Mutations in a minibinder against an ESX-1 secretion-associated protein

The target was an ESX-1 secretion-associated protein from Actinomycetota, or possibly one domain of it.

Target sequence: MWATDAVSVPTDGTVPGLGGYPHGDPEAIRAVAAQLRRIAGTLAGVPRPRLDGWESAAAVRTRAQLGSAADQAGRSDDDLRTCATSLDHAADALHADQQTWLAAERRMLDSGKVT

Starting binder sequence: SPSDEDKDSILAVAQVIIKVLLEVNPGFTEDDGKAILKKIEDILKAAKEADEKEADKLLDEVTDEIVGLRISAAENL

All structures and binding outcomes here were predicted by computation, and none was measured.

Trial 1. The starting design served as the template, meaning the best design so far. With arginine in place of Ser9 and isoleucine in place of Ala12, both in binder helix 1, predicted binding fell. Ser9 had rested on target Pro49 and hydrogen-bonded to the backbone of Arg50, while Ala12 had grazed target Pro47. The variant could not be placed reliably. Larger side chains may have crowded this proline-rich target loop, though neither mutation could be blamed individually.

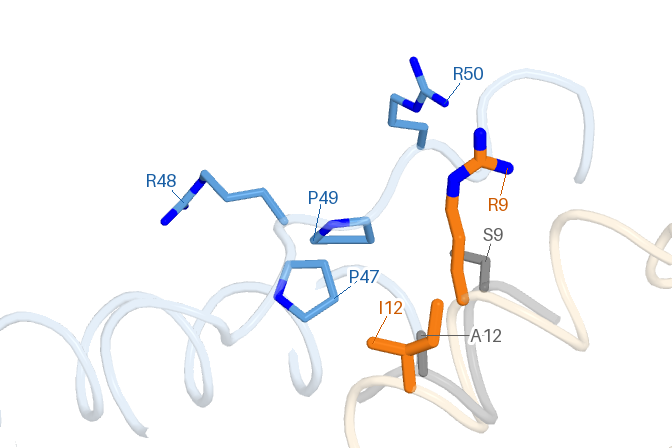
Arginine in place of Ser9 and isoleucine in place of Ala12 near target Pro47, Arg48, Pro49 and Arg50, with old side chains gray, new ones orange and target residues blue. Dashes in these pictures mark polar contacts in a single prediction; the discussion ignores those that don't recur across predictions.

Trial 2. Glycine in place of Val20, in binder helix 1, lowered the predicted affinity. The valine had packed against Thr42 and Leu43 on a target helix, whereas glycine only brushed Thr42. The loss of nonpolar packing was the likely cause, and glycine's flexibility may also have weakened the helix.

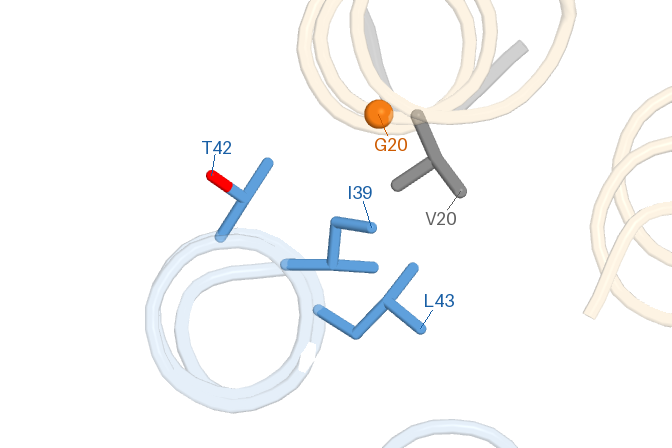
Glycine in place of Val20, beside target Ile39, Thr42 and Leu43.

Trial 3. Arginine was tried in place of Leu77, the binder's last residue, and the prediction was much weaker binding. The leucine had lightly touched target Ile39, Leu43, Ser76 and Leu80, and the variant had no dependable binding mode. Such faint contacts hardly explained so large a loss, although a charge would plausibly be unwelcome on this mostly hydrophobic patch.

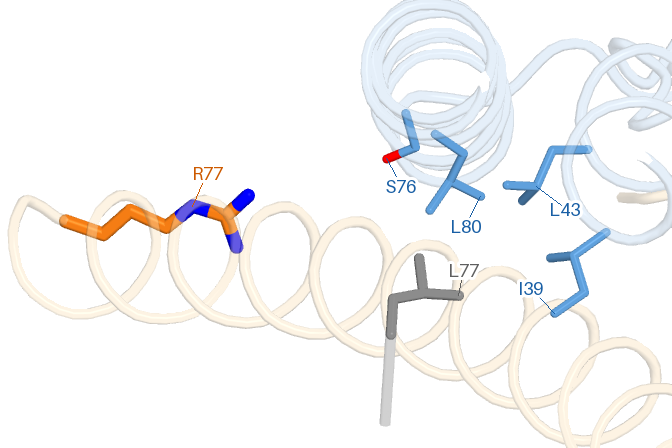
Arginine in place of Leu77, overlaid on the template's pose near target Ile39, Leu43, Ser76 and Leu80.

Trial 4. What proline in place of Leu59 and tyrosine in place of Arg70 did to predicted binding was reduce it sharply. In binder helix 3, Leu59 had nestled among target Trp54, Ala58, Ala59 and Thr62. Further along, Arg70 had lain against target Ala69 and Gln72, hydrogen-bonding to the latter. No convincing complex emerged. Proline lacks the backbone hydrogen that a helix needs and may have distorted this one, but the tyrosine could also have contributed.

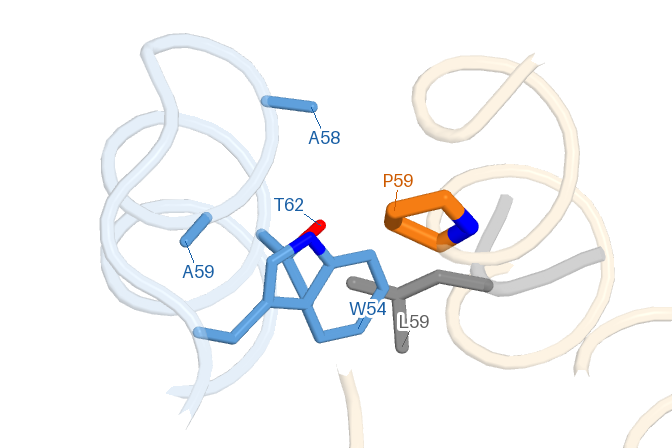
Proline in place of Leu59, with target Trp54, Ala58, Ala59 and Thr62.

Trial 5. Tyrosine in place of Val13 and leucine in place of Thr63 greatly lowered the binder's computed affinity. Val13, in helix 1, had sat against target Pro47 and Pro49. Thr63, in helix 3, had hydrogen-bonded to target Thr62 and leaned on Gln65. The variant's position was uncertain. An aromatic ring may have been too large for the valine's place, and leucine had no hydroxyl to continue the threonine's bond.

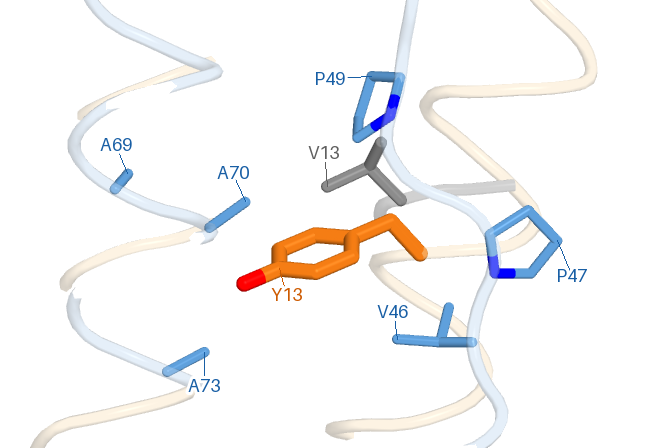
Tyrosine in place of Val13, with target Val46, Pro47, Pro49, Ala69, Ala70 and Ala73.

Trial 6. For leucine in place of Pro2 with glutamate in place of Asp60, the predicted call was a large loss of binding. Pro2, in the binder's opening loop, had rested on target Trp54, and Asp60, in helix 3, had formed a salt bridge with target Arg61. The variant found no trustworthy fit, although hydrophobicity and charge were both conserved. Proline's rigidity or aspartate's shorter reach may have mattered.

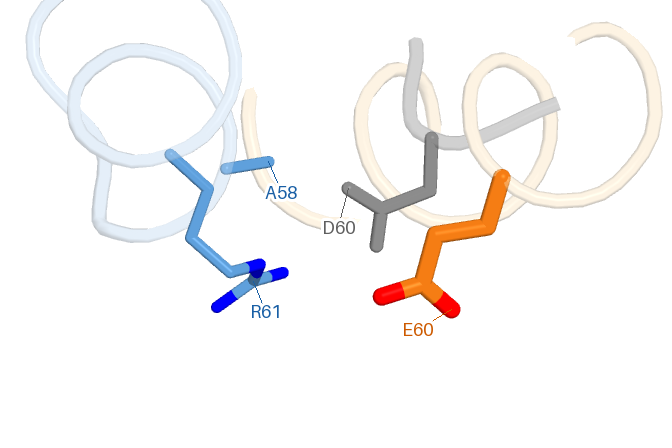
Glutamate in place of Asp60, superimposed on the template's pose beside target Ala58 and Arg61.

Trial 7. Relative to the template, arginine in place of Glu52 and isoleucine in place of Leu59, both in binder helix 3, cut predicted binding severely. Glu52 had only skimmed target Ser56, whereas Leu59 had occupied the patch between target Trp54 and Thr62. No reliable complex was obtained. Isoleucine branches closer to the backbone than leucine and may have fitted poorly, but its effect could not be separated from the charge reversal.

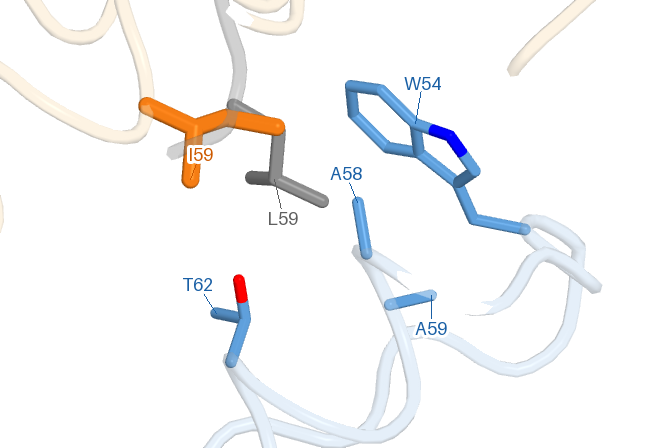
Isoleucine in place of Leu59, set onto the template's pose among target Trp54, Ala58, Ala59 and Thr62.

Trial 8. Aspartate in place of Glu23 and lysine in place of Ala55 lowered the modelled affinity. Glu23, in binder helix 1, had made glancing contact with target Gln35, Arg38 and Ile39, as Ala55, in helix 3, had with target Trp54. The variant's placement was doubtful. These marginal contacts offered little explanation, though aspartate has less reach than glutamate and lysine needs more room than alanine.

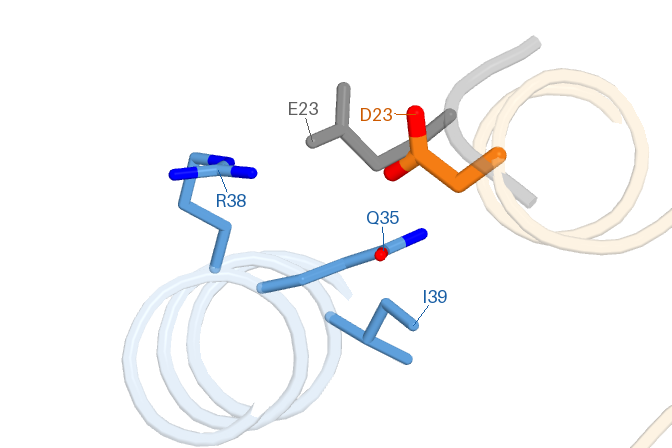
Aspartate in place of Glu23, near target Gln35, Arg38 and Ile39.

Trial 9. Methionine was examined in place of Pro2, together with isoleucine in place of Val20, and binding was predicted to be far weaker. In the template, Pro2 had met target Trp54 and Val20 had met target Thr42 and Leu43. The variant yielded no credible arrangement. Taken with trials 2 and 6, this suggested that shape mattered beyond hydrophobicity, although neither the methionine nor the isoleucine was tested alone.

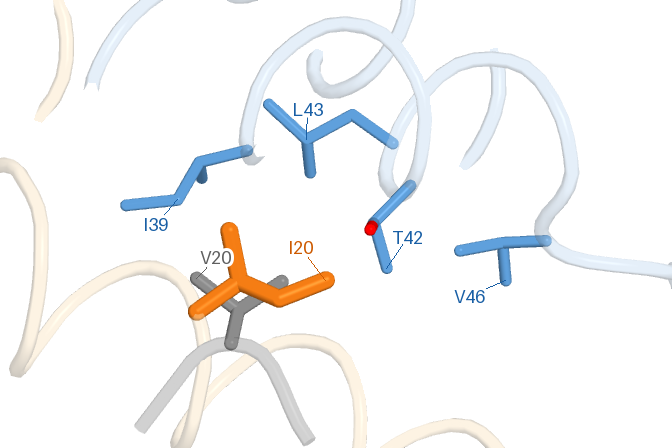
Isoleucine in place of Val20, with target Ile39, Thr42, Leu43 and Val46.

Trial 10. What methionine in place of Ala12 did to the binder's predicted affinity was reduce it. The methionine packed against target Pro47, which alanine had scarcely reached. However, binder Val16 lost its own contact with Pro47, and binder Ser9 lost its hydrogen bond to the backbone of target Arg50. The extra bulk apparently shifted helix 1 against the target loop, so the new contact cost more than it gave.

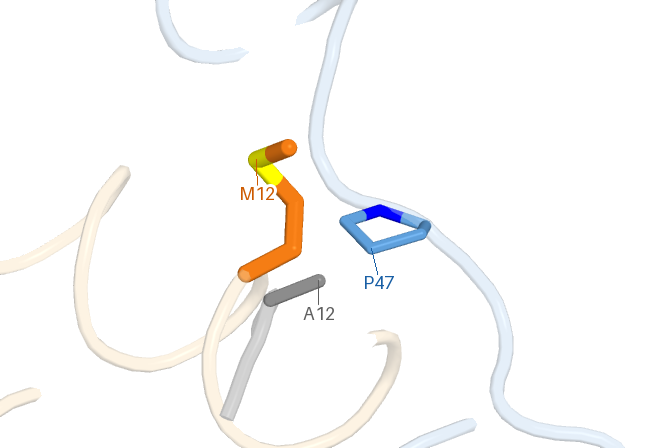
Methionine in place of Ala12, next to target Pro47.

Trial 11. Arginine in place of Leu59 and glutamine in place of Thr63, a turn apart in binder helix 3, lowered the expected affinity steeply. The variant could not be positioned with confidence. Arginine brought a charge to leucine's largely nonpolar site beside target Trp54, and glutamine may have been too long to reproduce threonine's hydrogen bond to target Thr62. Either could have accounted for the loss.

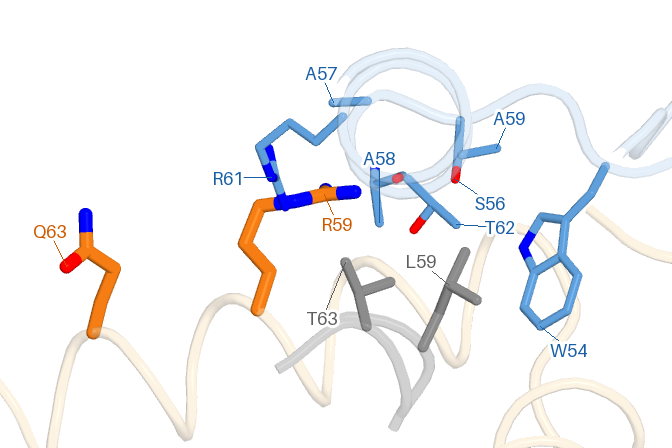
Arginine in place of Leu59 and glutamine in place of Thr63, overlaid on the template's pose with target Trp54, Ser56, Ala57, Ala58, Ala59, Arg61 and Thr62.

Trial 12. For glutamine in place of Lys19 with leucine in place of Ala55, the prediction was greatly reduced binding. Lys19, in binder helix 1, had lain along target Thr42, and Ala55 had just reached target Trp54. No well-defined complex resulted. As in trial 8, a larger residue at binder position 55 may have crowded the tryptophan, but both trials included a second mutation.

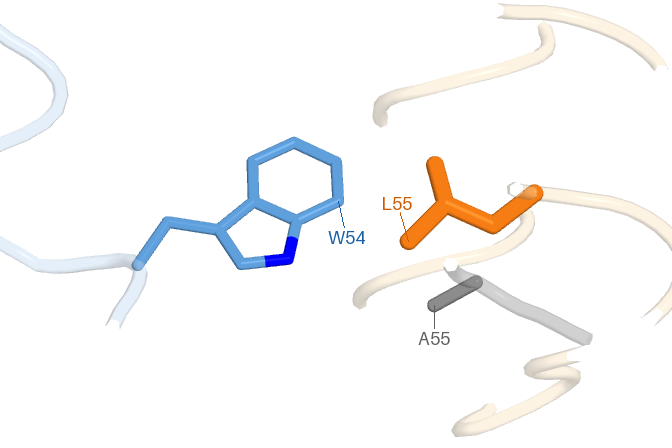
Leucine in place of Ala55, superimposed on the template's pose beside target Trp54.

Trial 13. What asparagine in place of Asp6 and isoleucine in place of Ala47 did to predicted binding was improve it. In binder helix 1, Asn6 kept aspartate's packing on target Leu51 and its hydrogen bond to the backbone of Asp52, gave up the bond to Gly53, and gained contact with Trp54. In helix 2, Ile47 met target Trp54 as alanine had, and elsewhere binder Ser9 gained packing on target Arg50. A neutral amide may have sat more comfortably near target Asp52, and isoleucine may have covered the tryptophan more fully. Both mutations entered the template, their separate effects unknown.

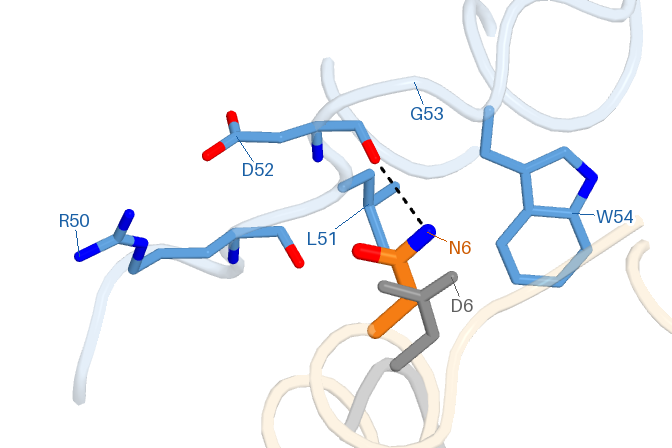
Asparagine in place of Asp6, with target Arg50, Leu51, Asp52, Gly53 and Trp54.

Trial 14. Alanine in place of Glu23 and tyrosine in place of Asp56 lowered the computed affinity drastically. In the updated template, Glu23 had packed against target Thr42 and hydrogen-bonded to it, while Asp56, in helix 3, had hydrogen-bonded to target Ser56 and rested on Ala58. The variant had no secure placement. Alanine could not supply the first bond, and bulky tyrosine was unlikely to preserve the second. The template was kept.

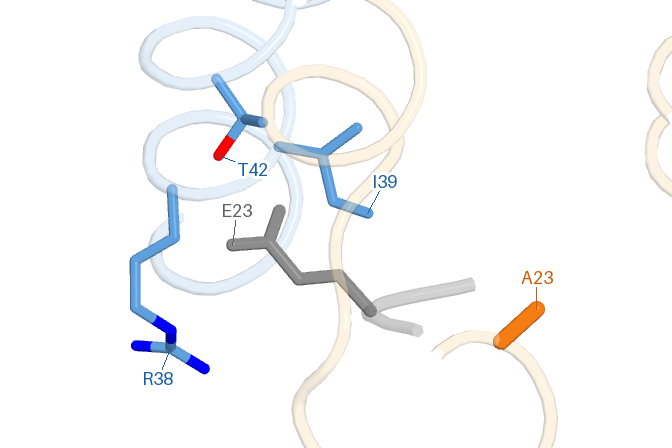
Alanine in place of Glu23, set onto the template's pose near target Arg38, Ile39 and Thr42.

Trial 15. Glutamine was tried in place of both Glu23 and Ala74, and the prediction was enhanced binding. Gln23 retained the packing and hydrogen bond with target Thr42 and added packing on Ile39. Gln74, in binder helix 3, hydrogen-bonded to target Ser76, where alanine had made no lasting contact. Glutamine's length and neutral amide seemed to suit these mixed polar and nonpolar surfaces, though neither mutation could take sole credit. Both were carried into the template.

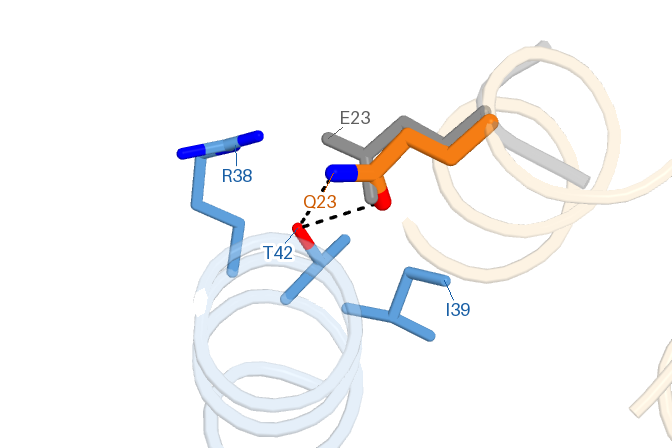
Glutamine in place of Glu23, with target Arg38, Ile39 and Thr42.

Trial 16. Relative to that template, lysine in place of Ile43, in binder helix 2, improved predicted binding. Neither residue made persistent contact with the target, so the contacts did not explain the gain. An indirect effect on the binder's fold or charge was possible. The lysine was retained.

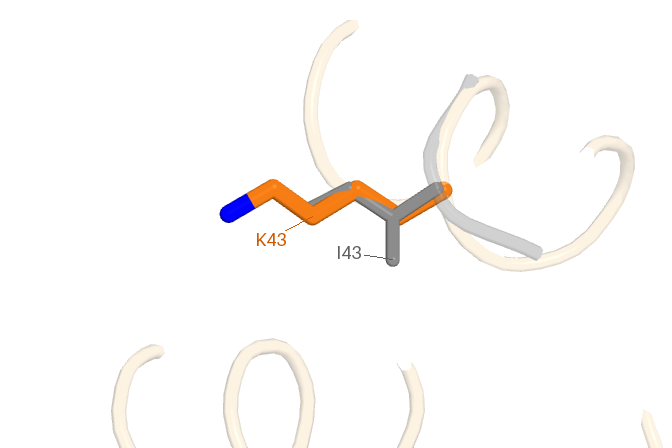
Lysine in place of Ile43, with no target residue near enough to be drawn.

The best design overall came from trial 16 and carried Asn6, Gln23, Lys43, Ile47 and Gln74. It was predicted to bind far better than the starting design, and its interface was modelled with confidence.

Final binder sequence: SPSDENKDSILAVAQVIIKVLLQVNPGFTEDDGKAILKKIEDKLKAIKEADEKEADKLLDEVTDEIVGLRISAQENL

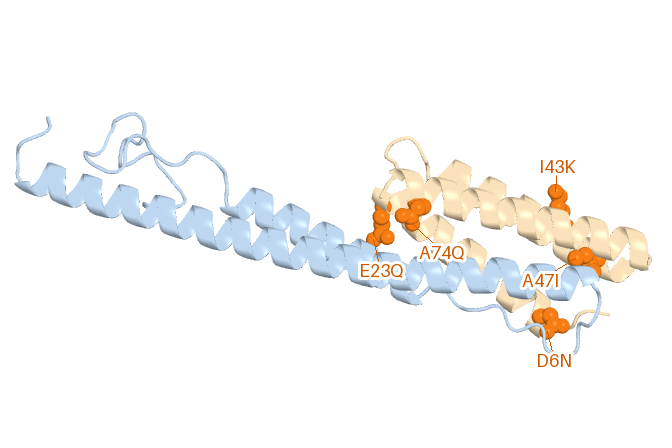
The whole final complex, with the target pale blue, the binder pale orange and the side chains that differ from the start as orange spheres.

The predictions favored a binder that surrounded target Trp54 with nonpolar side chains from Pro2, Ile10, Ile47 and Leu59. Along binder helix 1, they favored compact hydrophobic residues: Val13, Val16, Ile17, Val20 and Val24 covered the target from Ile39 to Pro49. Small polar residues, binder Asn6 and Ser9, bonded to the target's loop backbone at Arg50 and Asp52, and Gln23 bonded to target Thr42. Binder helix 3 combined packing of Ile66 on target Leu66 with a row of polar pairings: Asp56 with target Ser56, Asp60 with Arg61, Thr63 with Thr62, Arg70 with Gln72, and Gln74 with Ser76.

The predictions disfavored glycine at binder position 20, bulk at position 12 and arginine at position 77. Less certainly, since these mutations came in pairs, they argued against replacing binder Pro2, Leu59 or Thr63, enlarging Ser9, Val13, Val20, Ala55 or Asp56, and shortening the side chain at position 23. On the whole, they favored keeping the existing hydrophobic fit, adding cover over target Trp54 and placing neutral amides around the edges of the interface.